Tuning a minibinder for a Myb/SANT-like domain

The surface this binder covers is mostly helical: a hydrophobic pocket bordered by a loop and by several lysines and arginines. It belongs to a Myb/SANT-like domain-containing protein from Aphanomyces invadans, and the 74-residue minibinder lays its first and third helices across it.

Target sequence: MTTSVKRRVFTEREDVLLLTQVSAEMPFLARRGKIMDVWDSVARNLATIGEFDRPQFDGKKAQARFLILLRDHRDNSNASRHASGAAENVTEKTILLDNLCNQVDEAKQEEGRRMTQ

Starting binder: DEEEEEDMLEAAYALIDLFQDAIKRGGVKSEKAMELLERLKKFVEKVMNGDNDGIDEEFDELMEEIWEFFFFNQ

In silico complex, binder last:
Amino acid sequence: MTTSVKRRVFTEREDVLLLTQVSAEMPFLARRGKIMDVWDSVARNLATIGEFDRPQFDGKKAQARFLILLRDHRDNSNASRHASGAAENVTEKTILLDNLCNQVDEAKQEEGRRMTQ
Amino acid sequence: DEEEEEDMLEAAYALIDLFQDAIKRGGVKSEKAMELLERLKKFVEKVMNGDNDGIDEEFDELMEEIWEFFFFNQ
């Protein structure tokens, strides 16, 4: 059920483009009520890139892919940590995800600190 | 139309997978995750039954709540 519905799976390049745009706009820092506005901006900017050929791509689809990428990256990083000393497959995508995962976690922790202070 | 509906369904199915995984991990957030999962499933059922009235706006609202779940609370 995973690959044939329609547009097909995201390519490595499309994921890198998405993650690069997320890094630039940081929708996870947006205020409540503005979050989807920033995600829509991410999607609009991606639509200007010819290599990101998805004409109906919008903020909700960008957000969905980002959440999946974060989940997969976190799971994969745990497996690599247990392999201890094994060379990781370091790619532009994994570098972006490692940085974004840290930023998302930091933003979530900062929000939690604000609520308790 | 059909291409847009397929795009929405693809995104919705990916999110259903995400929430099913979150529920397996448990905790207080699993109650909210189950709520959002059921709303996602009902959204998919609505689209598949051809009830396309206002589905784009409904999906936008769902995505706002989904993001808030992962970021701000329970």

All structures and effects on binding here are a prediction model's estimates, not measurements. Each variant is built on and compared with the reference, the best design so far, and its substitutions carry forward only if it becomes the new reference.

Q: On helix 3, binder F59 touches target K60, and binder M63 touches target M36, K60, Q63 and A64. After F59->L and M63->F, how well does the design bind?

A: Better, the model predicts, making this the reference. Both new side chains meet target K60, while binder F63 keeps target M36 and forms a backbone hydrogen bond with Q63. Relocating the aromatic ring may improve the fit, though neither substitution is tested alone.

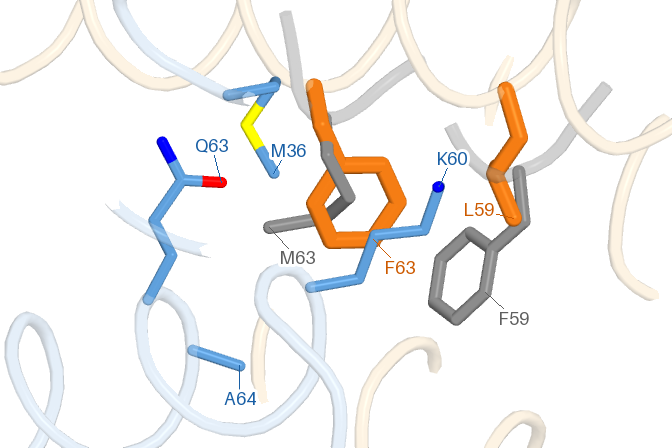
M63->F and F59->L near target M36, K60, Q63 and A64, with old side chains gray, new ones orange and target residues blue. These views use one predicted model apiece and draw its polar contacts as dashes; the discussion ignores those that don't recur across predictions.

Q: On helix 1, binder E6 and R25 form salt bridges with target R8 and D75, and binder M8 rests on target K61. Are E6->S, M8->D and R25->K harmful or helpful?

A: Harmful, by prediction. Binder K25 keeps its bridge, but S6 does not. Binder D8 pairs with target K61 yet sits near the acidic D58, so repulsion may add to the cost.

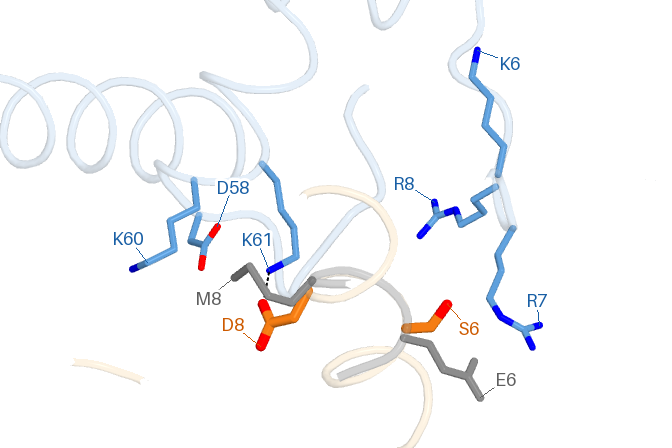
M8->D and E6->S near target R8, D58, K60 and K61.

Q: Binder D1, at the chain's tip, hydrogen-bonds to target Q56, and binder E6 pairs with target R8. Do D1->E and E6->L make the binder stick better?

A: No, predicted binding worsens. Binder E1 has no stable partner, and L6 leans on target V5. That hydrophobic contact apparently fails to repay the polar ones lost.

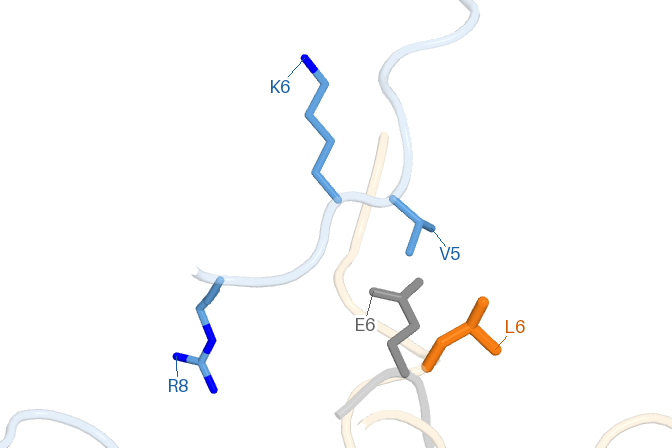
E6->L near target V5, K6 and R8.

Q: On helix 3, binder W67 fills the pocket of target F28, I35, W39, Q63, F66 and L67, while binder F72 touches target E111 and M115. Do W67->I and F72->Y give better affinity than the reference has?

A: No, computed affinity is poorer. The binder shifts, its I67 reaches only target I35 and L67, and its Y72 hydrogen-bonds to the target backbone from F28 to A30. Isoleucine is probably too small for the pocket.

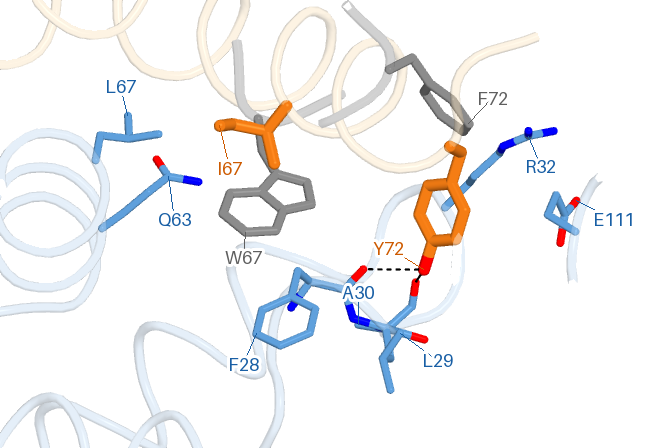
W67->I and F72->Y near target F28, L29, A30, L67 and E111.

Q: On helix 1, binder L15 touches target A64, and binder D17 pairs with target R71. Would L15->I and D17->W be a gain or a loss?

A: A predicted loss. Binder I15 still meets target A64, and binder W17 lies against target R71. Giving up the salt bridge is a plausible cause.

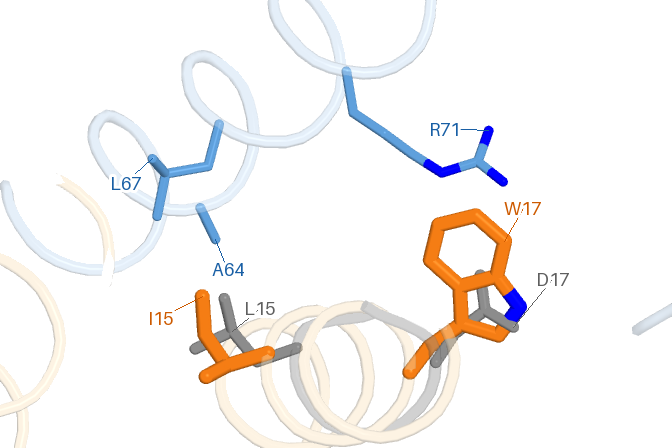
L15->I and D17->W near target A64, L67 and R71.

Q: Binder E3 grazes target R8 and Q56, and binder D17 pairs with target R71. On helix 3, E64 hydrogen-bonds to the target backbone from G33 to M36, while its neighbor E65 has no stable partner. How does binding fare after E3->Q, D17->Y, E64->T and E65->I?

A: It is expected to weaken. The binder shifts, with Q3 hydrogen-bonding to target R7's backbone and Y17 to target D75. Binder I65 stays unengaged and T64 only brushes target M36, so losing the grip on the loop may outweigh the additions.

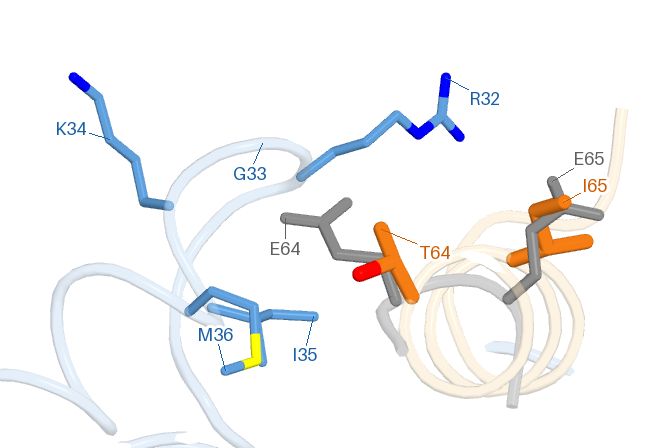
E64->T and E65->I near target R32 through M36.

Q: Binder R25 and E68, on helices 1 and 3, form salt bridges with target D75 and R32 respectively. Do R25->K and E68->V harm or help the complex?

A: They help in the model, and this becomes the reference. Binder K25 keeps its bridge, while V68 rests against target R32 without pairing charges. Binder D7 gains a bridge to target K61, but the contacts do not clearly explain the improvement.

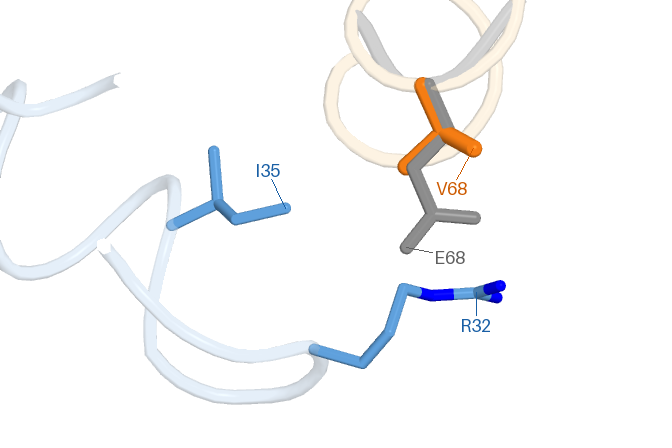
E68->V near target R32 and I35.

Q: On helix 3, binder D60 pairs with target K60, and binder F71 touches target F28, V104, A107 and K108. Do D60->L and F71->I tighten the binder's hold?

A: Yes, predicted binding improves, and both join the reference. Binder L60 meets target M36, and I71 keeps only target V104. Leucine suits a greasy methionine, and the smaller isoleucine may let neighbors settle: binder W67 now reaches target P27, and binder F72 target A107.

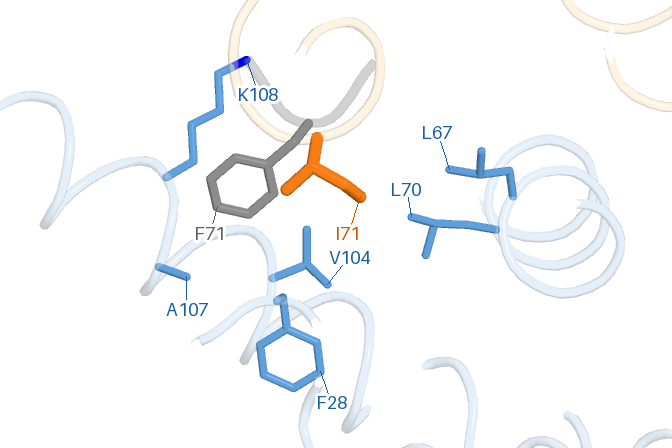
F71->I near target F28, V104, A107 and K108.

Q: Binder D56, on helix 3, has no lasting target contact, while W67 occupies the pocket. Do D56->S and W67->F raise affinity?

A: No, modelled affinity is about equal, so the reference stands. Binder F67 touches the same pocket residues as tryptophan, suggesting that one ring is enough.

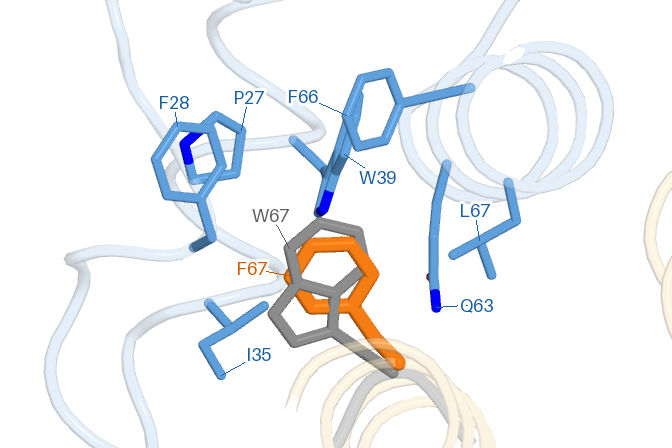
W67->F among target P27, F28, I35, W39, Q63, F66 and L67.

Q: On helix 1, binder Y13 skims target R7, and binder D21 pairs with target R71 near target D75. Would Y13->W and D21->N bring a gain or a loss?

A: A large predicted loss. Neither new residue holds a contact, and the binder shifts. Asparagine is much like aspartate without the charge, so the lost salt bridge is a likely contributor.

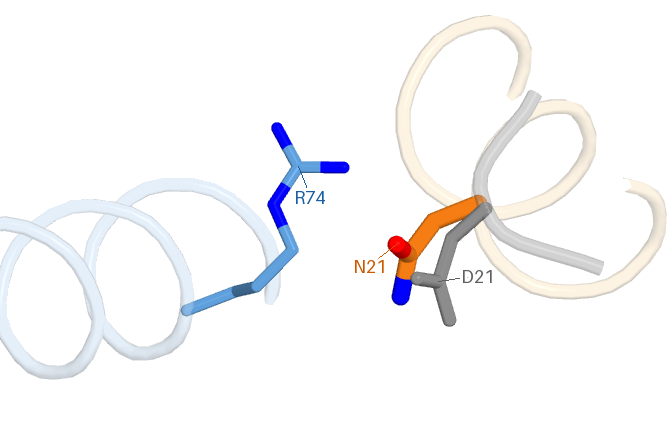
D21->N near target R74, with the old binder overlaid on the new pose.

Q: Binder E6 currently lacks a stable partner, D21 pairs with target R71, and F72 lies on target A107, K108 and E111. How well does the design bind after E6->Q, D21->Q and F72->Y?

A: Far less well, the model predicts. It cannot place the binder reliably, so there are no contacts to interpret. Removing the charge at binder position 21 is again a suspect.

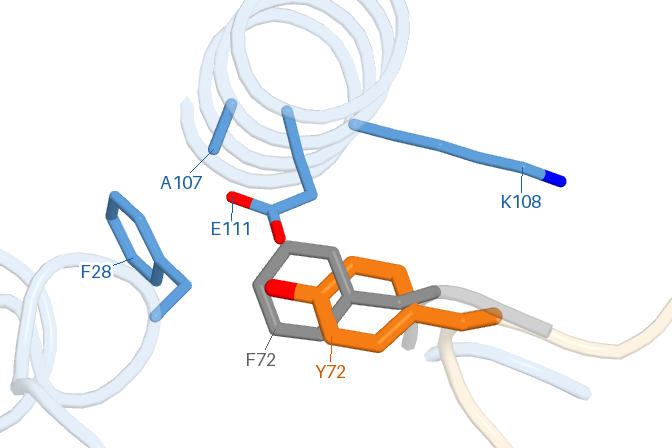
F72->Y near target F28, A107, K108 and E111, with the variant overlaid on the earlier design's pose.

Q: On helix 1, binder E3 is unengaged and A14 grazes target A64 and I68, while on helix 3 W67 fills the pocket. Are E3->Q, A14->Q and W67->F harmful or helpful?

A: Helpful, as computed, giving a new reference. Binder Q3 hydrogen-bonds to target K6's backbone and touches target R8, binder Q14 reaches target I68, and F67 keeps the pocket contacts. Since W67->F is neutral alongside D56->S, the glutamines probably supply the gain.

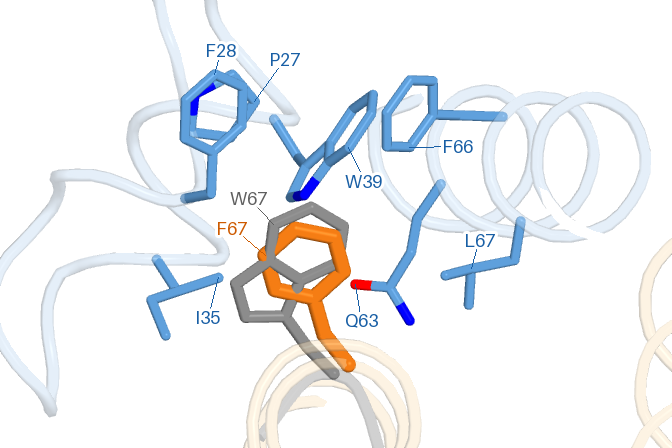
W67->F among target P27, F28, I35, W39, Q63, F66 and L67.

Q: On helix 1, binder E2 touches target V5 and binder A11 touches target K61. Binder L37, on helix 2, and D56 make no lasting contact. Do E2->Q, A11->V, L37->I and D56->S make the binder stick better?

A: Yes, binding is predicted to improve, and all four enter the reference. Of the new residues only V11 engages the target, still at K61. Its bulk may fit more snugly, and elsewhere binder D7 regains its bridge to that lysine, but credit cannot be assigned.

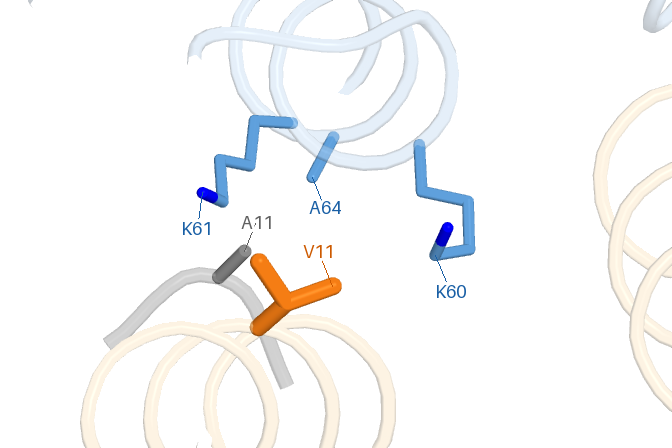
A11->V near target K60, K61 and A64.

Q: Binder E6 now pairs with target R8, L18 on helix 1 touches target L67, I68 and R71, and F70 on helix 3 also covers target L67. Do E6->P, L18->I and F70->K improve affinity?

A: No, expected affinity is far poorer, and the binder's placement is uncertain. Proline could disturb helix 1, while the other substitutions may spoil the hydrophobic cover over target L67.

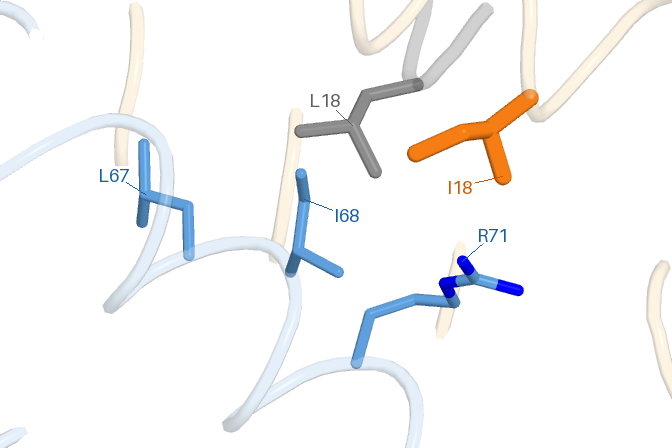
L18->I near target L67, I68 and R71.

Q: Binder F72 rests on target A107, K108 and E111, and N73, in the binder's tail, brushes target K108. Would F72->S and N73->I be a gain or a loss?

A: A loss, in the model. Binder S72 hardly reaches target K108, and I73 finds no partner. Serine likely leaves bare the patch that the ring covers.

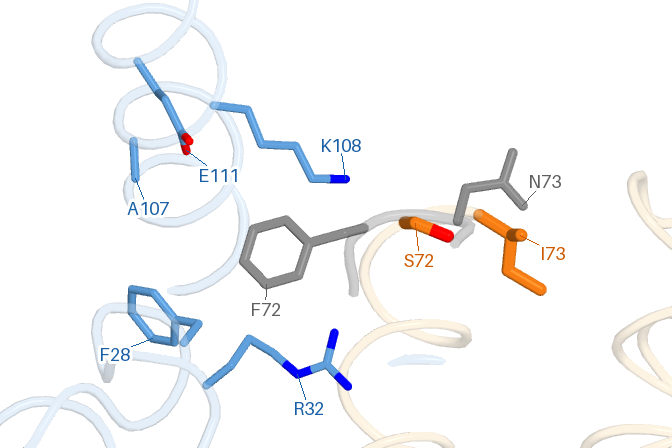
F72->S and N73->I near target A107, K108 and E111.

Q: Binder Q3 now only skims target R8, E64 hydrogen-bonds to the target backbone at G33 and I35, and binder F67 sits in the pocket. How does binding fare after Q3->A, E64->K and F67->Y?

A: Far worse, by prediction. Binder A3 is unengaged, and K64 touches target M36 without the backbone bonds. Binder Y67 hydrogen-bonds to target F28's backbone but loses P27, F66 and L67. Lysine probably suits the basic loop poorly, and the hydroxyl may displace the ring.

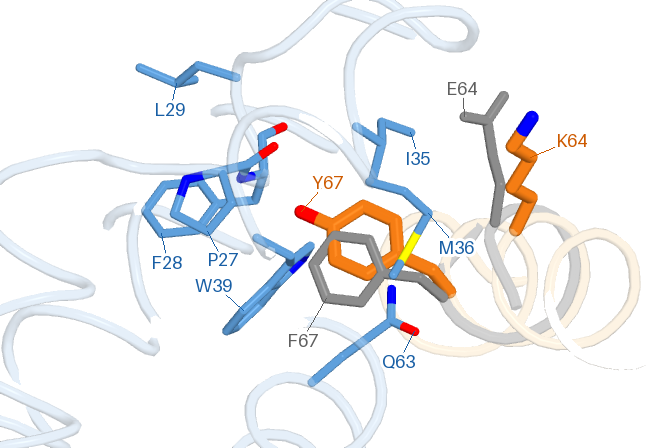
F67->Y and E64->K near target F28, I35, M36 and W39.

Q: Binder F67 occupies the pocket, and F72 covers target A107, K108 and E111. Do F67->K and F72->Y harm or help?

A: They are predicted to do great harm, leaving no trustworthy arrangement of the complex. A charge in the hydrophobic pocket is the likeliest problem, though the tyrosine may contribute.

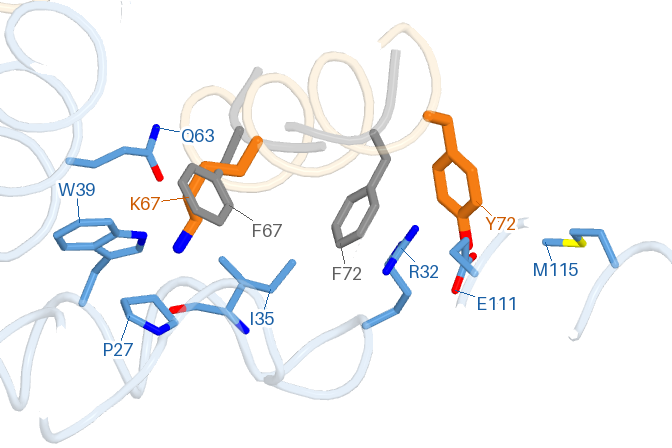
F67->K and F72->Y near target I35, W39, Q63 and E111, with the variant overlaid on the earlier design's pose.

Q: On helix 1, binder D7 bridges target R8 and K61, and binder L18 touches target L67, I68 and R71. Do D7->W and L18->M strengthen the hold?

A: No, computed binding weakens. Binder M18 keeps leucine's partners, while W7 lies against target R8, F57 and K61. These basic surroundings seem to prefer an acid to a large ring.

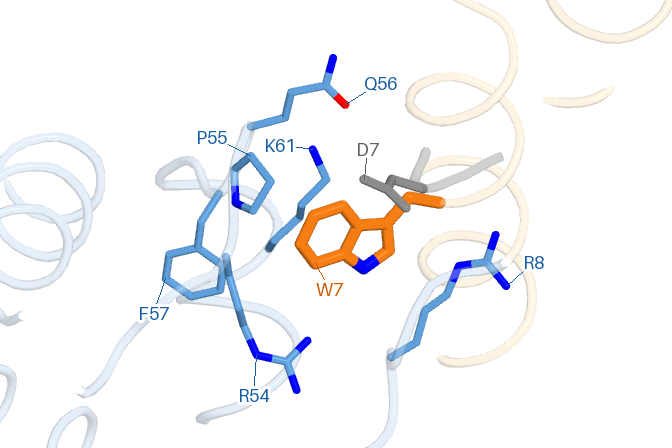
D7->W near target R8, F57 and K61.

Q: Binder M8 touches target K60 and K61, E64 grips the target loop, F70 covers target L67, and F72 meets target A107, K108 and E111. Do M8->N, E64->M, F70->M and F72->I give better affinity?

A: No, predicted affinity is far poorer. Binder N8 hydrogen-bonds to target K60, but M64 touches target R32 and I35 without bonding to the backbone. Binder M70 scarcely reaches target L67, and I72 keeps only target E111. Several weakened anchors probably add up.

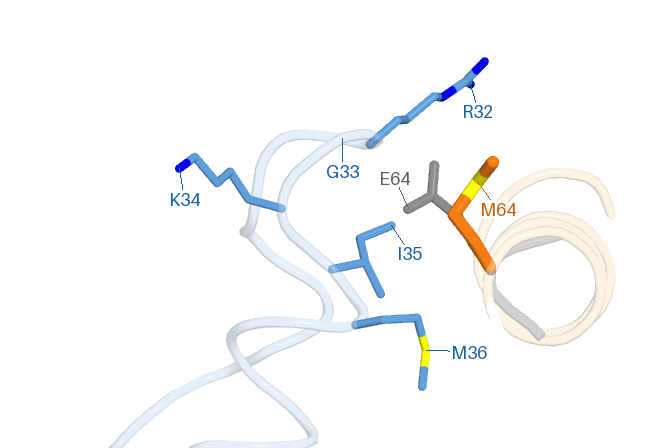
E64->M near target R32 through M36.

The best design overall is the reference completed by E2->Q, A11->V, L37->I and D56->S. It is predicted to bind far better than the start, with a confidently modelled interface.

Final binder: DQQEEEDMLEVAYQLIDLFQDAIKKGGVKSEKAMELIERLKKFVEKVMNGDNDGISEELLELFEEIFVFFIFNQ

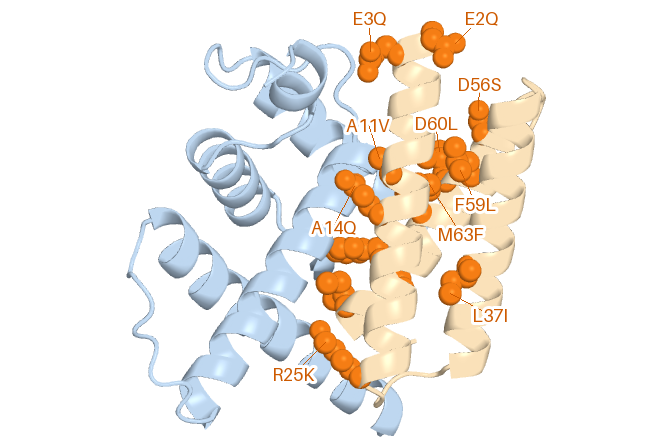
The final complex, with the target pale blue, the binder pale orange and side chains that differ from the start as orange spheres.

The predictions favor a largely hydrophobic face on binder helix 3: phenylalanine or tryptophan at 67 for the pocket, F70 over target L67, and F72 against target A107, K108 and E111. Binder L60 and F63 cover target M36, and a glutamate at 64 holds the target loop's backbone. On helix 1, they favor L15 and L18 for packing, flanked by complementary charges: acids at 6 and 7 for target R8 and K61, aspartate at 21 for target R71, and a basic residue at 25 for target D75.

Because the substitutions come in groups, these preferences are inferences. Still, the predictions argue against isoleucine, tyrosine or lysine at binder position 67, against removing the rings at 70 and 72, and against giving up the acids at 6, 7, 17, 21 and 64.